Editing a nanobody against an archaeal DUF424 domain-containing protein

The target is a DUF424 domain-containing protein from Archaea, or possibly one domain of it: MPIRMKVYHRGKETLVAAADADLIGKTFREGKLKIEVGKFYEGDVVTEEAFLDHLKLATIGNFVGKETIDAAKRGGYASDDGVLWIGGVPHAQYVLMIG

The starting binder is a 126-residue nanobody: QVQLVESGGGLVQPGGSLRLSCAASGFSFLRYNMNWVRQPPGKGLEWVSGINNIGTITTYADSVEGRFTIIRDNDKKMVYLQMTSLKTEDTAVYYCAKDKVPGPFPPPPDREFDSEGQGTQVTVSS

Here is the predicted structure of the unmutated complex.
């Protein structure tokens, strides 16, 4: 499963948004929660190595899908207890603690 | 310092619509989940809706589900609440609220909020 990745710069923040390619364009719901895997994640196809290299410079990460999150876990940017499941789709975030 | 400035309130008939706005400054907006809370006349604060830091995950109180939509614009540092099918029980002062710390979404029901603004009055009356 390809990983799609997009990088955003906002002030001092560098955000890496990444998702499993087959999830992009879809919306998932469970209970009161809704996740939209929209254009925010619609970036370049990247290897796991490239994905993790970008995360070294990131202050924020936002990951959707099993393949993307497993890659982030291998790099130390996500953990099992930080995964939120919505309609069978996992989401995790990474926030670099700067201060 | 954290500043949250709410606007867009007003008097509207039942069934009507309003869009509330919240201008945020003084903190790293992209790191924080954001919320709307409201205070009906003579009552305590009631959580209305939340949105994660990047705006891709949303959640709503049962009383507003299907009628209200929370939106954020991280470039403009704005949070919005699009309200439709308004009812008299929606009458309240509405506050924009930042989660106290960057943290998991959705917030636990008793999560602390920073609501620093004056709020905006919504009155739904015939």
């Amino acid at each position: 499963m390809p990983i799609r990745m997009k990088v955003y710069h906002r002030g001092k923040e560098t955000l890496v948004a990444a998702a499993d390619a087959d999830l992009i364009g879809k919306t998932f719901r469970e209970g009161k929660l809704k996740i939209e895997v929209g254009k925010f994640y619609e970036g370049d196809v990247v290897t796991e190595e490239a994905f993790l290299d970008h995360l070294k410079l990131a202050t924020i990460g936002n990951f959707v899908g099993k393949e993307t999150i497993d890659a982030a876990k291998r790099g130390g940017y996500a953990s099992d207890d930080g995964v939120l499941w919505i309609g069978g789709v996992p989401h995790a975030q990474y926030v670099l603690m700067i201060g | 310092q954290v500043q949250l400035v709410e606007s867009g309130g007003g008097l509207v008939q039942p069934g009507g619509s309003l869009r509330l706005s919240c201008a945020a400054s003084g903190f790293s907006f992209l790191r924080y989940n954001m919320n709307w809370v409201r205070q009906p006349p003579g009552k305590g604060l009631e959580w209305v809706s939340g949105i994660n830091n990047i705006g891709t995950i949303t959640t709503y109180a049962d009383s507003v589900e299907g009628r209200f939509t929370i939106i954020r614009d991280n470039d403009k540092k704005m949070v919005y609440l699009q309200m439709t099918s308004l009812k008299t029980e929606d009458t309240a002062v509405y506050y924009c609220a930042k989660d106290k710390v960057p943290g998991p979404f959705p917030p636990p029901p008793d999560r602390e909020f920073d609501s620093e603004g004056q709020g905006t009055q919504v009155t739904v009356s015939s």

Residues are numbered sequentially along each chain, not by an antibody scheme. Every structure here is predicted, and every outcome comes from comparing modelled interfaces rather than from measurement.

At the start, binder Thr56 and Thr58 pair backbone to backbone with a target strand at Glu36 and Lys34. Binder Ile54 and Thr56 lie against the target helix carrying Phe40 and Tyr41, while binder Ser28, Leu30 and Arg31 meet the sheet around target Arg10 and Glu13. Each trial edits the best design so far, which we call the reference.

1. Is the interaction with the target likely to be reinforced by changing binder Thr59 to Met? Yes, it is predicted to be reinforced. Threonine hydrogen-bonds to the backbone of target Lys32, whereas methionine lies against Lys32 and Leu33. The nonpolar contact of this flexible side chain seems worth more than the lost bond, and Met59 enters the reference.

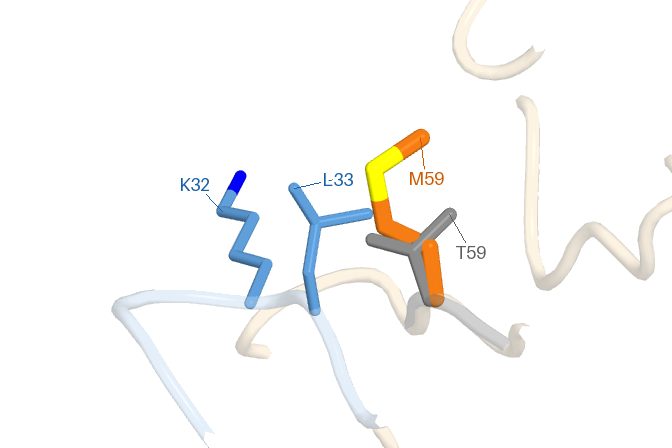
Binder Thr59 to Met, with the old side chain gray, the new one orange, and target Lys32 and Leu33 blue. The close-ups each come from a single predicted structure, whose polar contacts are dashed; the text counts only contacts that most of the models share.

2. What does binder Thr58 to Ser do to the strength of the complex? It weakens it greatly in the prediction. Both residues make the same backbone hydrogen bond with target Lys34, so the contacts do not explain the loss. Perhaps threonine, branched at its beta carbon, better holds the extended shape that strand pairing needs.

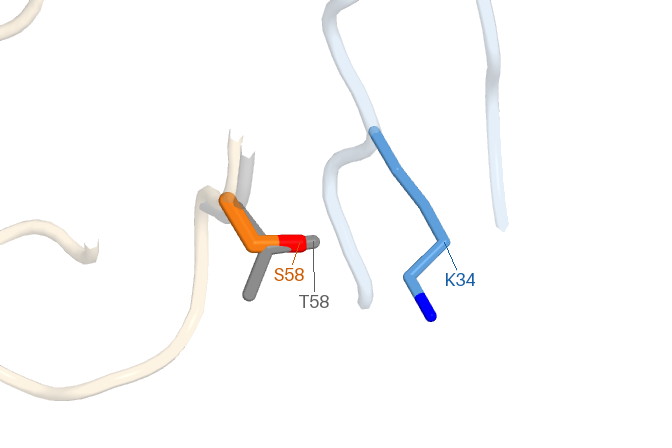
Binder Thr58 to Ser, beside target Lys34.

3. If we changed binder Asn53 to Pro, should we expect the design to improve? No, expect a decline. Asparagine only grazes target Ile60, Asn62 and Gln93, and proline grazes Gln93 alone. With so little contact at stake, the cost may come from proline restricting the loop and removing a backbone hydrogen-bond donor.

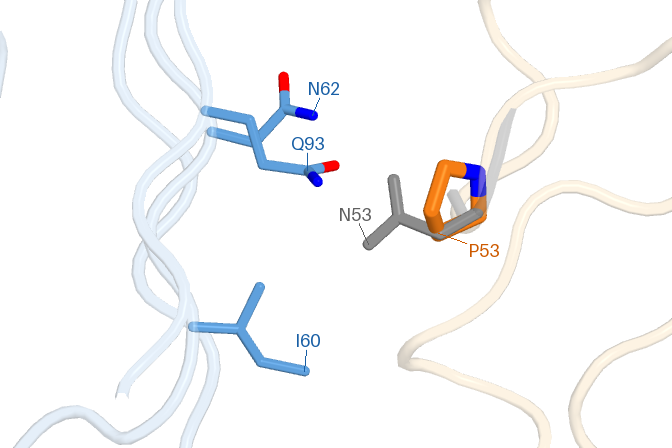
Binder Asn53 to Pro, near target Ile60, Asn62 and Gln93.

4. Does the binder variant with Ser28 to Glu and Arg31 to Ser weaken or strengthen the association? It weakens the modelled association sharply. Ser28's hydrogen bond to target Glu13 gives way to two negative charges close together. Ser31 loses arginine's salt bridge to Glu13 and its hydrogen bond to the backbone of target Leu96. Both edits look ill suited to an acidic patch, though we cannot divide the blame.

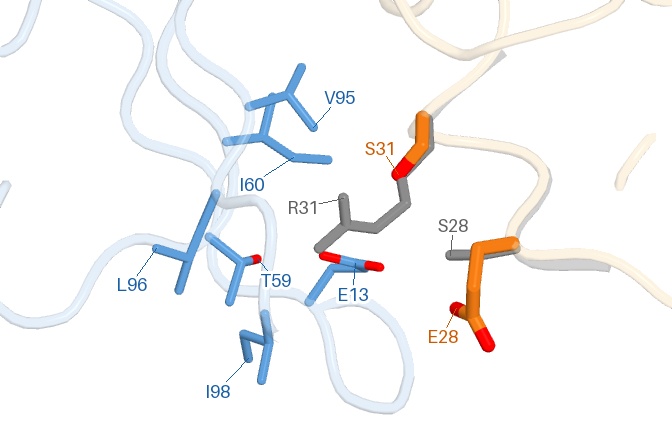
Binder Ser28 to Glu and Arg31 to Ser, with target residues including Glu13, Ile60 and Leu96.

5. In terms of binding, is binder Pro102 to Phe an improvement or a regression? A predicted improvement. Proline scarcely reaches target Val95, while phenylalanine rests on both Val95 and Met97. Covering these nonpolar side chains appears to outweigh the loss of a hydrogen bond from the backbone of binder Gly103 to target Gln93. Phe102 joins Met59 in the reference.

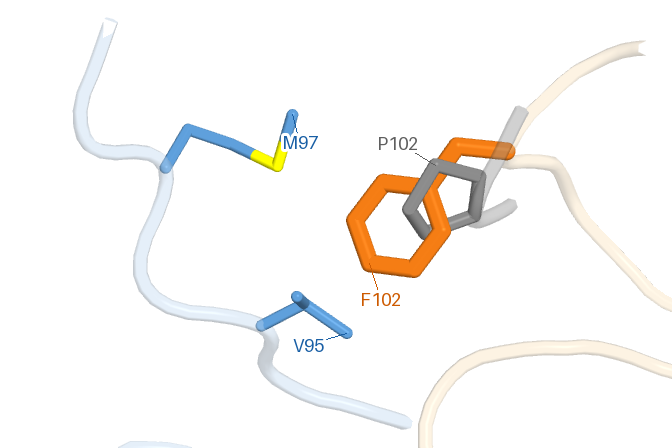
Binder Pro102 to Phe, beside target Val95 and Met97.

6. How does a binder with Ile54 to Met and Thr58 to Glu compare with the reference in affinity? Its predicted affinity falls far short. Met54 keeps contact with target Leu15, Phe40 and Asn62 and adds Ile60. Glu58 keeps the backbone bond and forms a salt bridge with target Lys34, but sits near the negative target Glu36. Elsewhere, binder Thr56 gains a hydrogen bond to target Tyr41, while binder Ser28 and Leu30 each lose a contact. Repulsion or lost beta branching could be responsible, but neither edit is isolated.

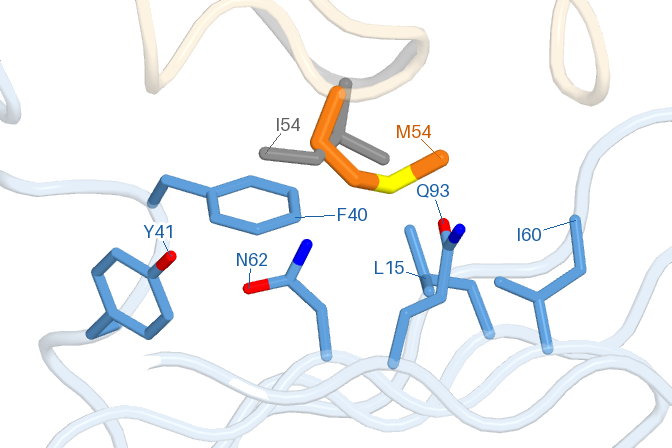
Binder Ile54 to Met, with target residues including Leu15, Phe40, Ile60 and Asn62.

7. Is binder Ile57 to Met likely to reinforce the interaction? No, we expect it to be undermined. Isoleucine nestles against target Ile35, Ile86 and His91, and methionine touches all three plus Leu33. Reaching further is no guarantee of a better fit: a compact, branched side chain probably suits this spot between the two strand-pairing residues.

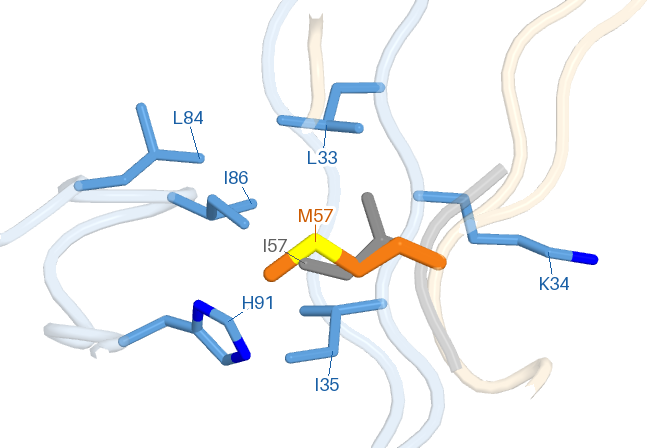
Binder Ile57 to Met, with target residues including Leu33, Ile35, Ile86 and His91.

8. What does binder Leu30 to Asp do to the strength of the complex? Nothing notable, as computed. Leucine lies across target Arg10, Glu13, Leu15 and Ile60, and aspartate exchanges that packing for a salt bridge with Arg10. Binder Asn74 also meets that arginine and binder Thr56 bonds to target Tyr41, while binder Ser28 loses its bond to target Glu13. Gains and losses seem to cancel, and the reference keeps Leu30.

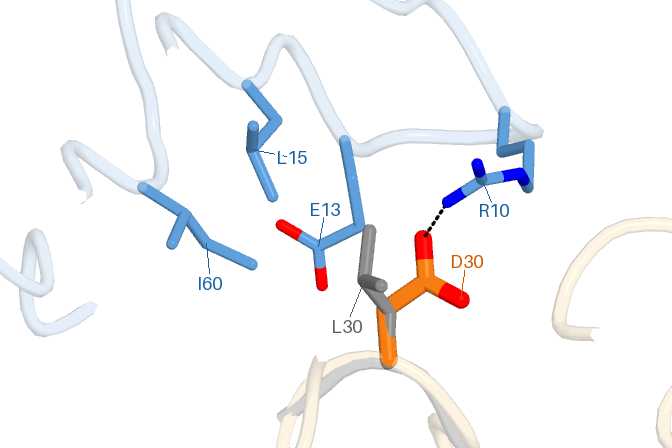
Binder Leu30 to Asp, among target Arg10, Glu13, Leu15 and Ile60.

9. If we changed binder Met59 to Trp, should we expect improvement? No, expect a steep decline. Methionine's packing against target Lys32 and Leu33 disappears, and tryptophan finds no lasting contact. Binder Phe105 gains contact with target Leu84, apparently too little to compensate. The rigid rings may be too bulky to settle where methionine does.

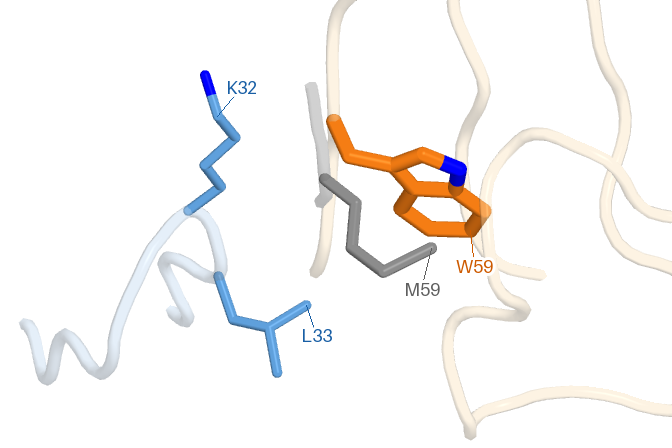
Binder Met59 to Trp, near target Lys32 and Leu33.

10. Does binder Ile57 to Trp weaken or strengthen the association? It is predicted to weaken it severely. Tryptophan keeps target Ile35 and reaches Leu33 but gives up Ile86 and His91, and binder Pro106 comes away from target Leu84. Taken with the methionine result, this suggests that the patch selects for shape as well as nonpolar character.

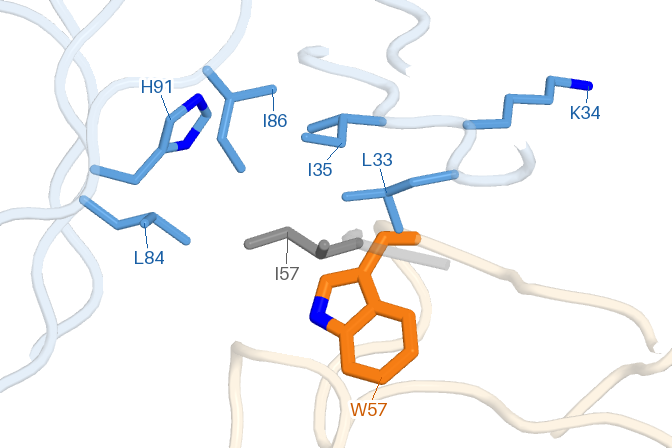
Binder Ile57 to Trp, with target residues including Leu33, Ile35, Leu84, Ile86 and His91.

11. For binding, is binder Thr56 to Leu an improvement or a regression over the reference? A large predicted regression. Threonine pairs with the backbone of target Glu36 and sits against Phe40 and Tyr41. With leucine, the binder cannot be placed reliably, so we have no new contacts to read. A larger, wholly nonpolar side chain may fit poorly between strand and helix.

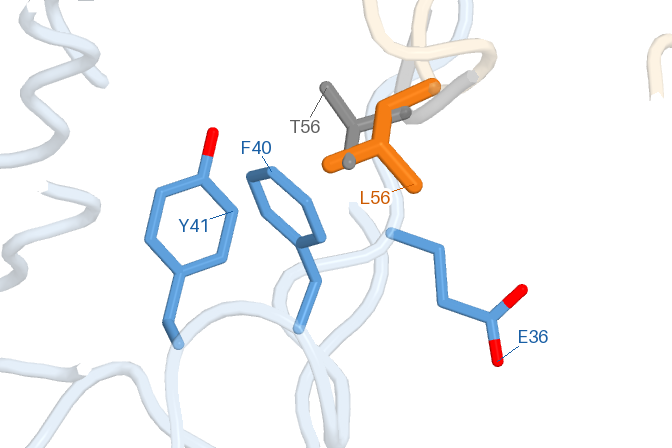
Binder Thr56 to Leu, with target Glu36, Phe40 and Tyr41.

12. How does binder Arg31 to Gln compare with the reference in affinity? It is computed to fall far short. Glutamine hydrogen-bonds to target Glu13 and contacts Ile60 and Val95, and binder Thr56 gains a bond to target Tyr41. Yet the salt bridge and the bond to the backbone of target Leu96 are gone. Arginine's charge and reach seem to be what matters, and the serine tried earlier also lacks both.

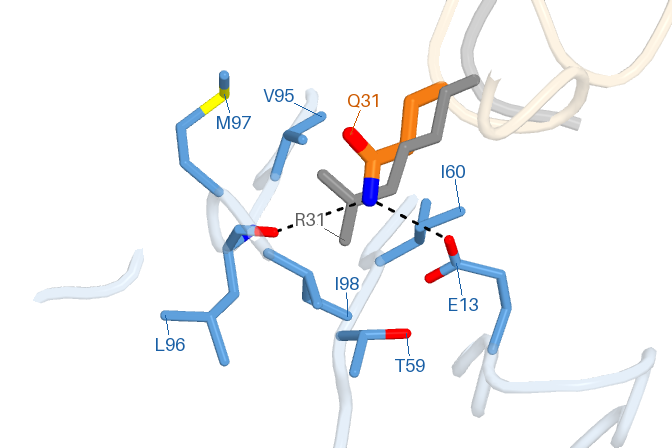
Binder Arg31 to Gln, with target residues including Glu13, Ile60, Val95 and Leu96.

13. Are binder Ile54 to Trp and Thr56 to Asn together likely to reinforce the interaction? No, the prediction is that they undermine it. Trp54 retains target Leu15 and Phe40 but trades Asn62 for Ile60, and binder Leu30 loses touch with target Leu15. Asn56 keeps the backbone pairing and hydrogen-bonds to target Tyr41, but no longer rests against the helix's two aromatic rings. Either added bulk or lost packing could be the cause.

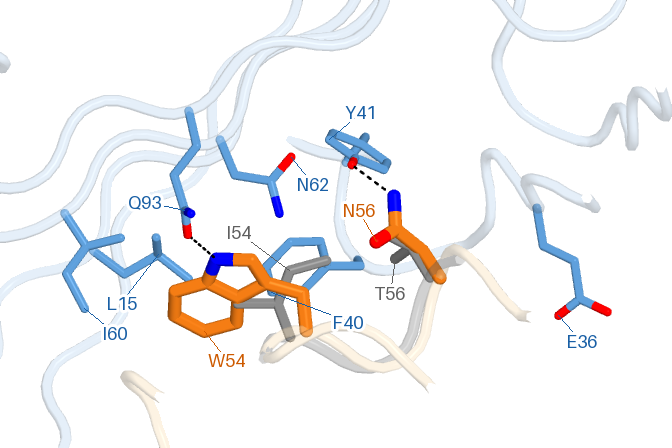
Binder Ile54 to Trp and Thr56 to Asn, with target residues including Leu15, Glu36, Phe40 and Tyr41.

14. What do binder Arg31 to Gln and Thr58 to Ser together do to the strength of the complex? They are predicted to weaken it greatly. No dependable arrangement emerges, so we cannot follow the contacts with target Glu13, Leu96 and Lys34. Each edit is very costly alone, and neither rescues the other.

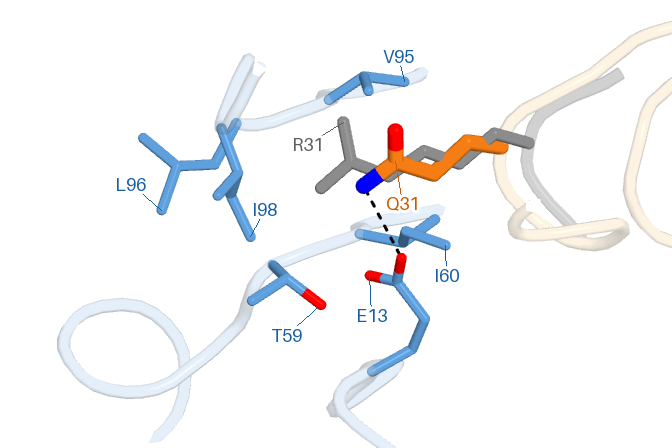
Binder Arg31 to Gln, with target residues including Glu13, Ile60 and Leu96.

15. If we changed binder Thr56 to Asp and Met59 to Gly, should we expect the design to improve? Yes, improvement is expected. Asp56 keeps the backbone bond with target Glu36 and leaves Phe40, but both touches and hydrogen-bonds to Tyr41, whose hydroxyl is a natural partner for a carboxylate. Gly59 merely brushes target Lys32 and Leu33. Binder Arg31 gains packing with target Ile60 and Val95, and binder Asn53 bonds to target Asn62, although binder Pro106 leaves target Leu84. The binder may be settling differently as a whole, so neither edit takes the credit alone. Both enter the reference.

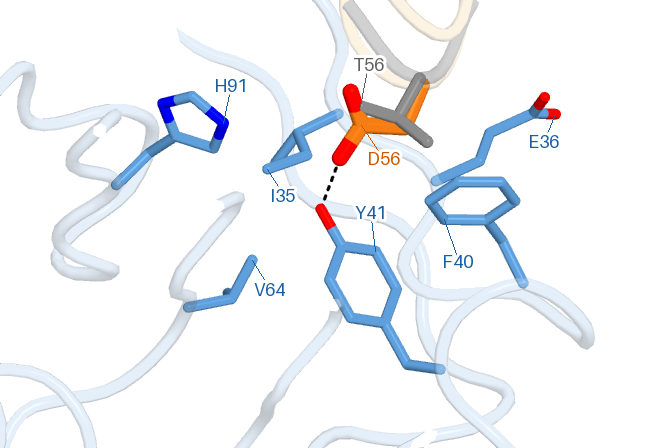
Binder Thr56 to Asp, with target residues including Glu36, Phe40 and Tyr41.

16. Does the binder variant with Leu30 to Lys and Thr58 to Tyr weaken or strengthen the association? It weakens the computed association greatly. Lys30 keeps target Glu13 and Ile60 but loses Arg10 and Leu15, and binder Arg31 loses its packing against target Glu13. Tyr58 keeps its backbone bond, lies over target Lys34 and Glu36 and hydrogen-bonds to the latter, while binder Ile57 reaches target Leu84. A positive charge near target Arg10, or lost beta branching at binder position 58, may outweigh these gains.

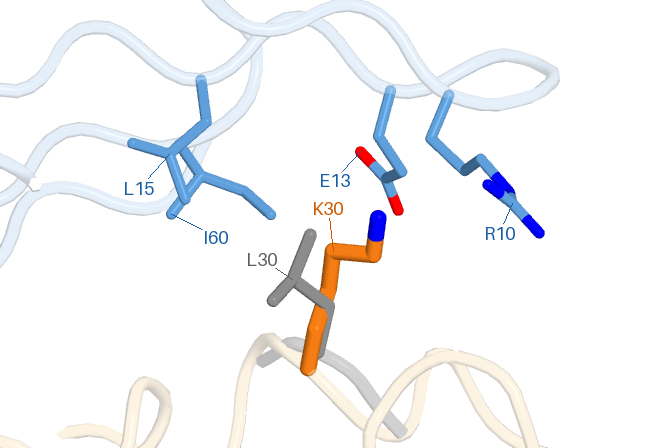
Binder Leu30 to Lys, among target Arg10, Glu13, Leu15 and Ile60.

17. In terms of binding, is binder Ile54 to Val an improvement or a regression? Neither, as it is predicted to perform on par. Valine holds on to target Phe40 and Asn62 and loses Tyr41. A smaller side chain with the same branching seems sufficient, and the reference keeps Ile54.

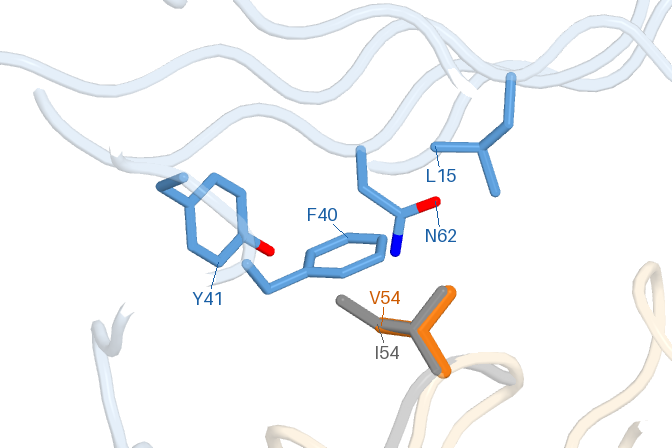
Binder Ile54 to Val, near target Leu15, Phe40, Tyr41 and Asn62.

The best design overall comes from trial 15 and differs from the start by Thr56 to Asp, Thr59 to Gly and Pro102 to Phe: QVQLVESGGGLVQPGGSLRLSCAASGFSFLRYNMNWVRQPPGKGLEWVSGINNIGDITGYADSVEGRFTIIRDNDKKMVYLQMTSLKTEDTAVYYCAKDKVFGPFPPPPDREFDSEGQGTQVTVSS

Its interface is modelled with confidence, and it is predicted to bind far better than the starting nanobody.

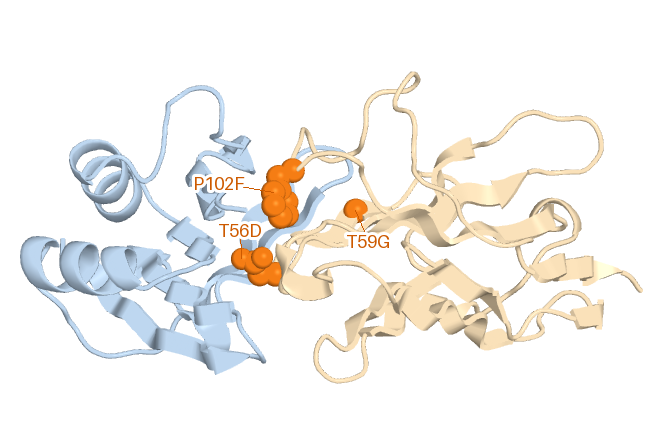
The whole final complex, with the target pale blue, the binder pale orange, and the side chains that differ from the start as orange spheres.

What, then, does this target want? The predictions favor a binder that pairs with its strand, as the backbones of binder Asp56, Thr58 and Tyr60 do with target Glu36, Lys34 and Lys32 in the final design. Along that stretch of the binder they favor beta-branched side chains at positions 57 and 58: isoleucine against target Ile35, Ile86 and His91, then threonine. They also favor aspartate at binder position 56, facing target Tyr41, when combined with glycine at 59.

On the flanks, they favor binder Arg31 bridging target Glu13 and the Leu96 backbone, and isoleucine or valine at binder position 54 against target Phe40. Phenylalanine is preferred to proline at binder position 102, where it first meets target Val95 and Met97 and lies against Gln93 in the final model. Binder position 30 accepts either leucine's packing or aspartate's salt bridge.

The binder edits they discourage are proline at 53, leucine at 56, methionine at 57, tryptophan at 57 or 59, and replacing Arg31 or Thr58. Several weaker predicted binders gain contacts, so fit and charge placement appear to be better guides here than how much of the target a side chain touches.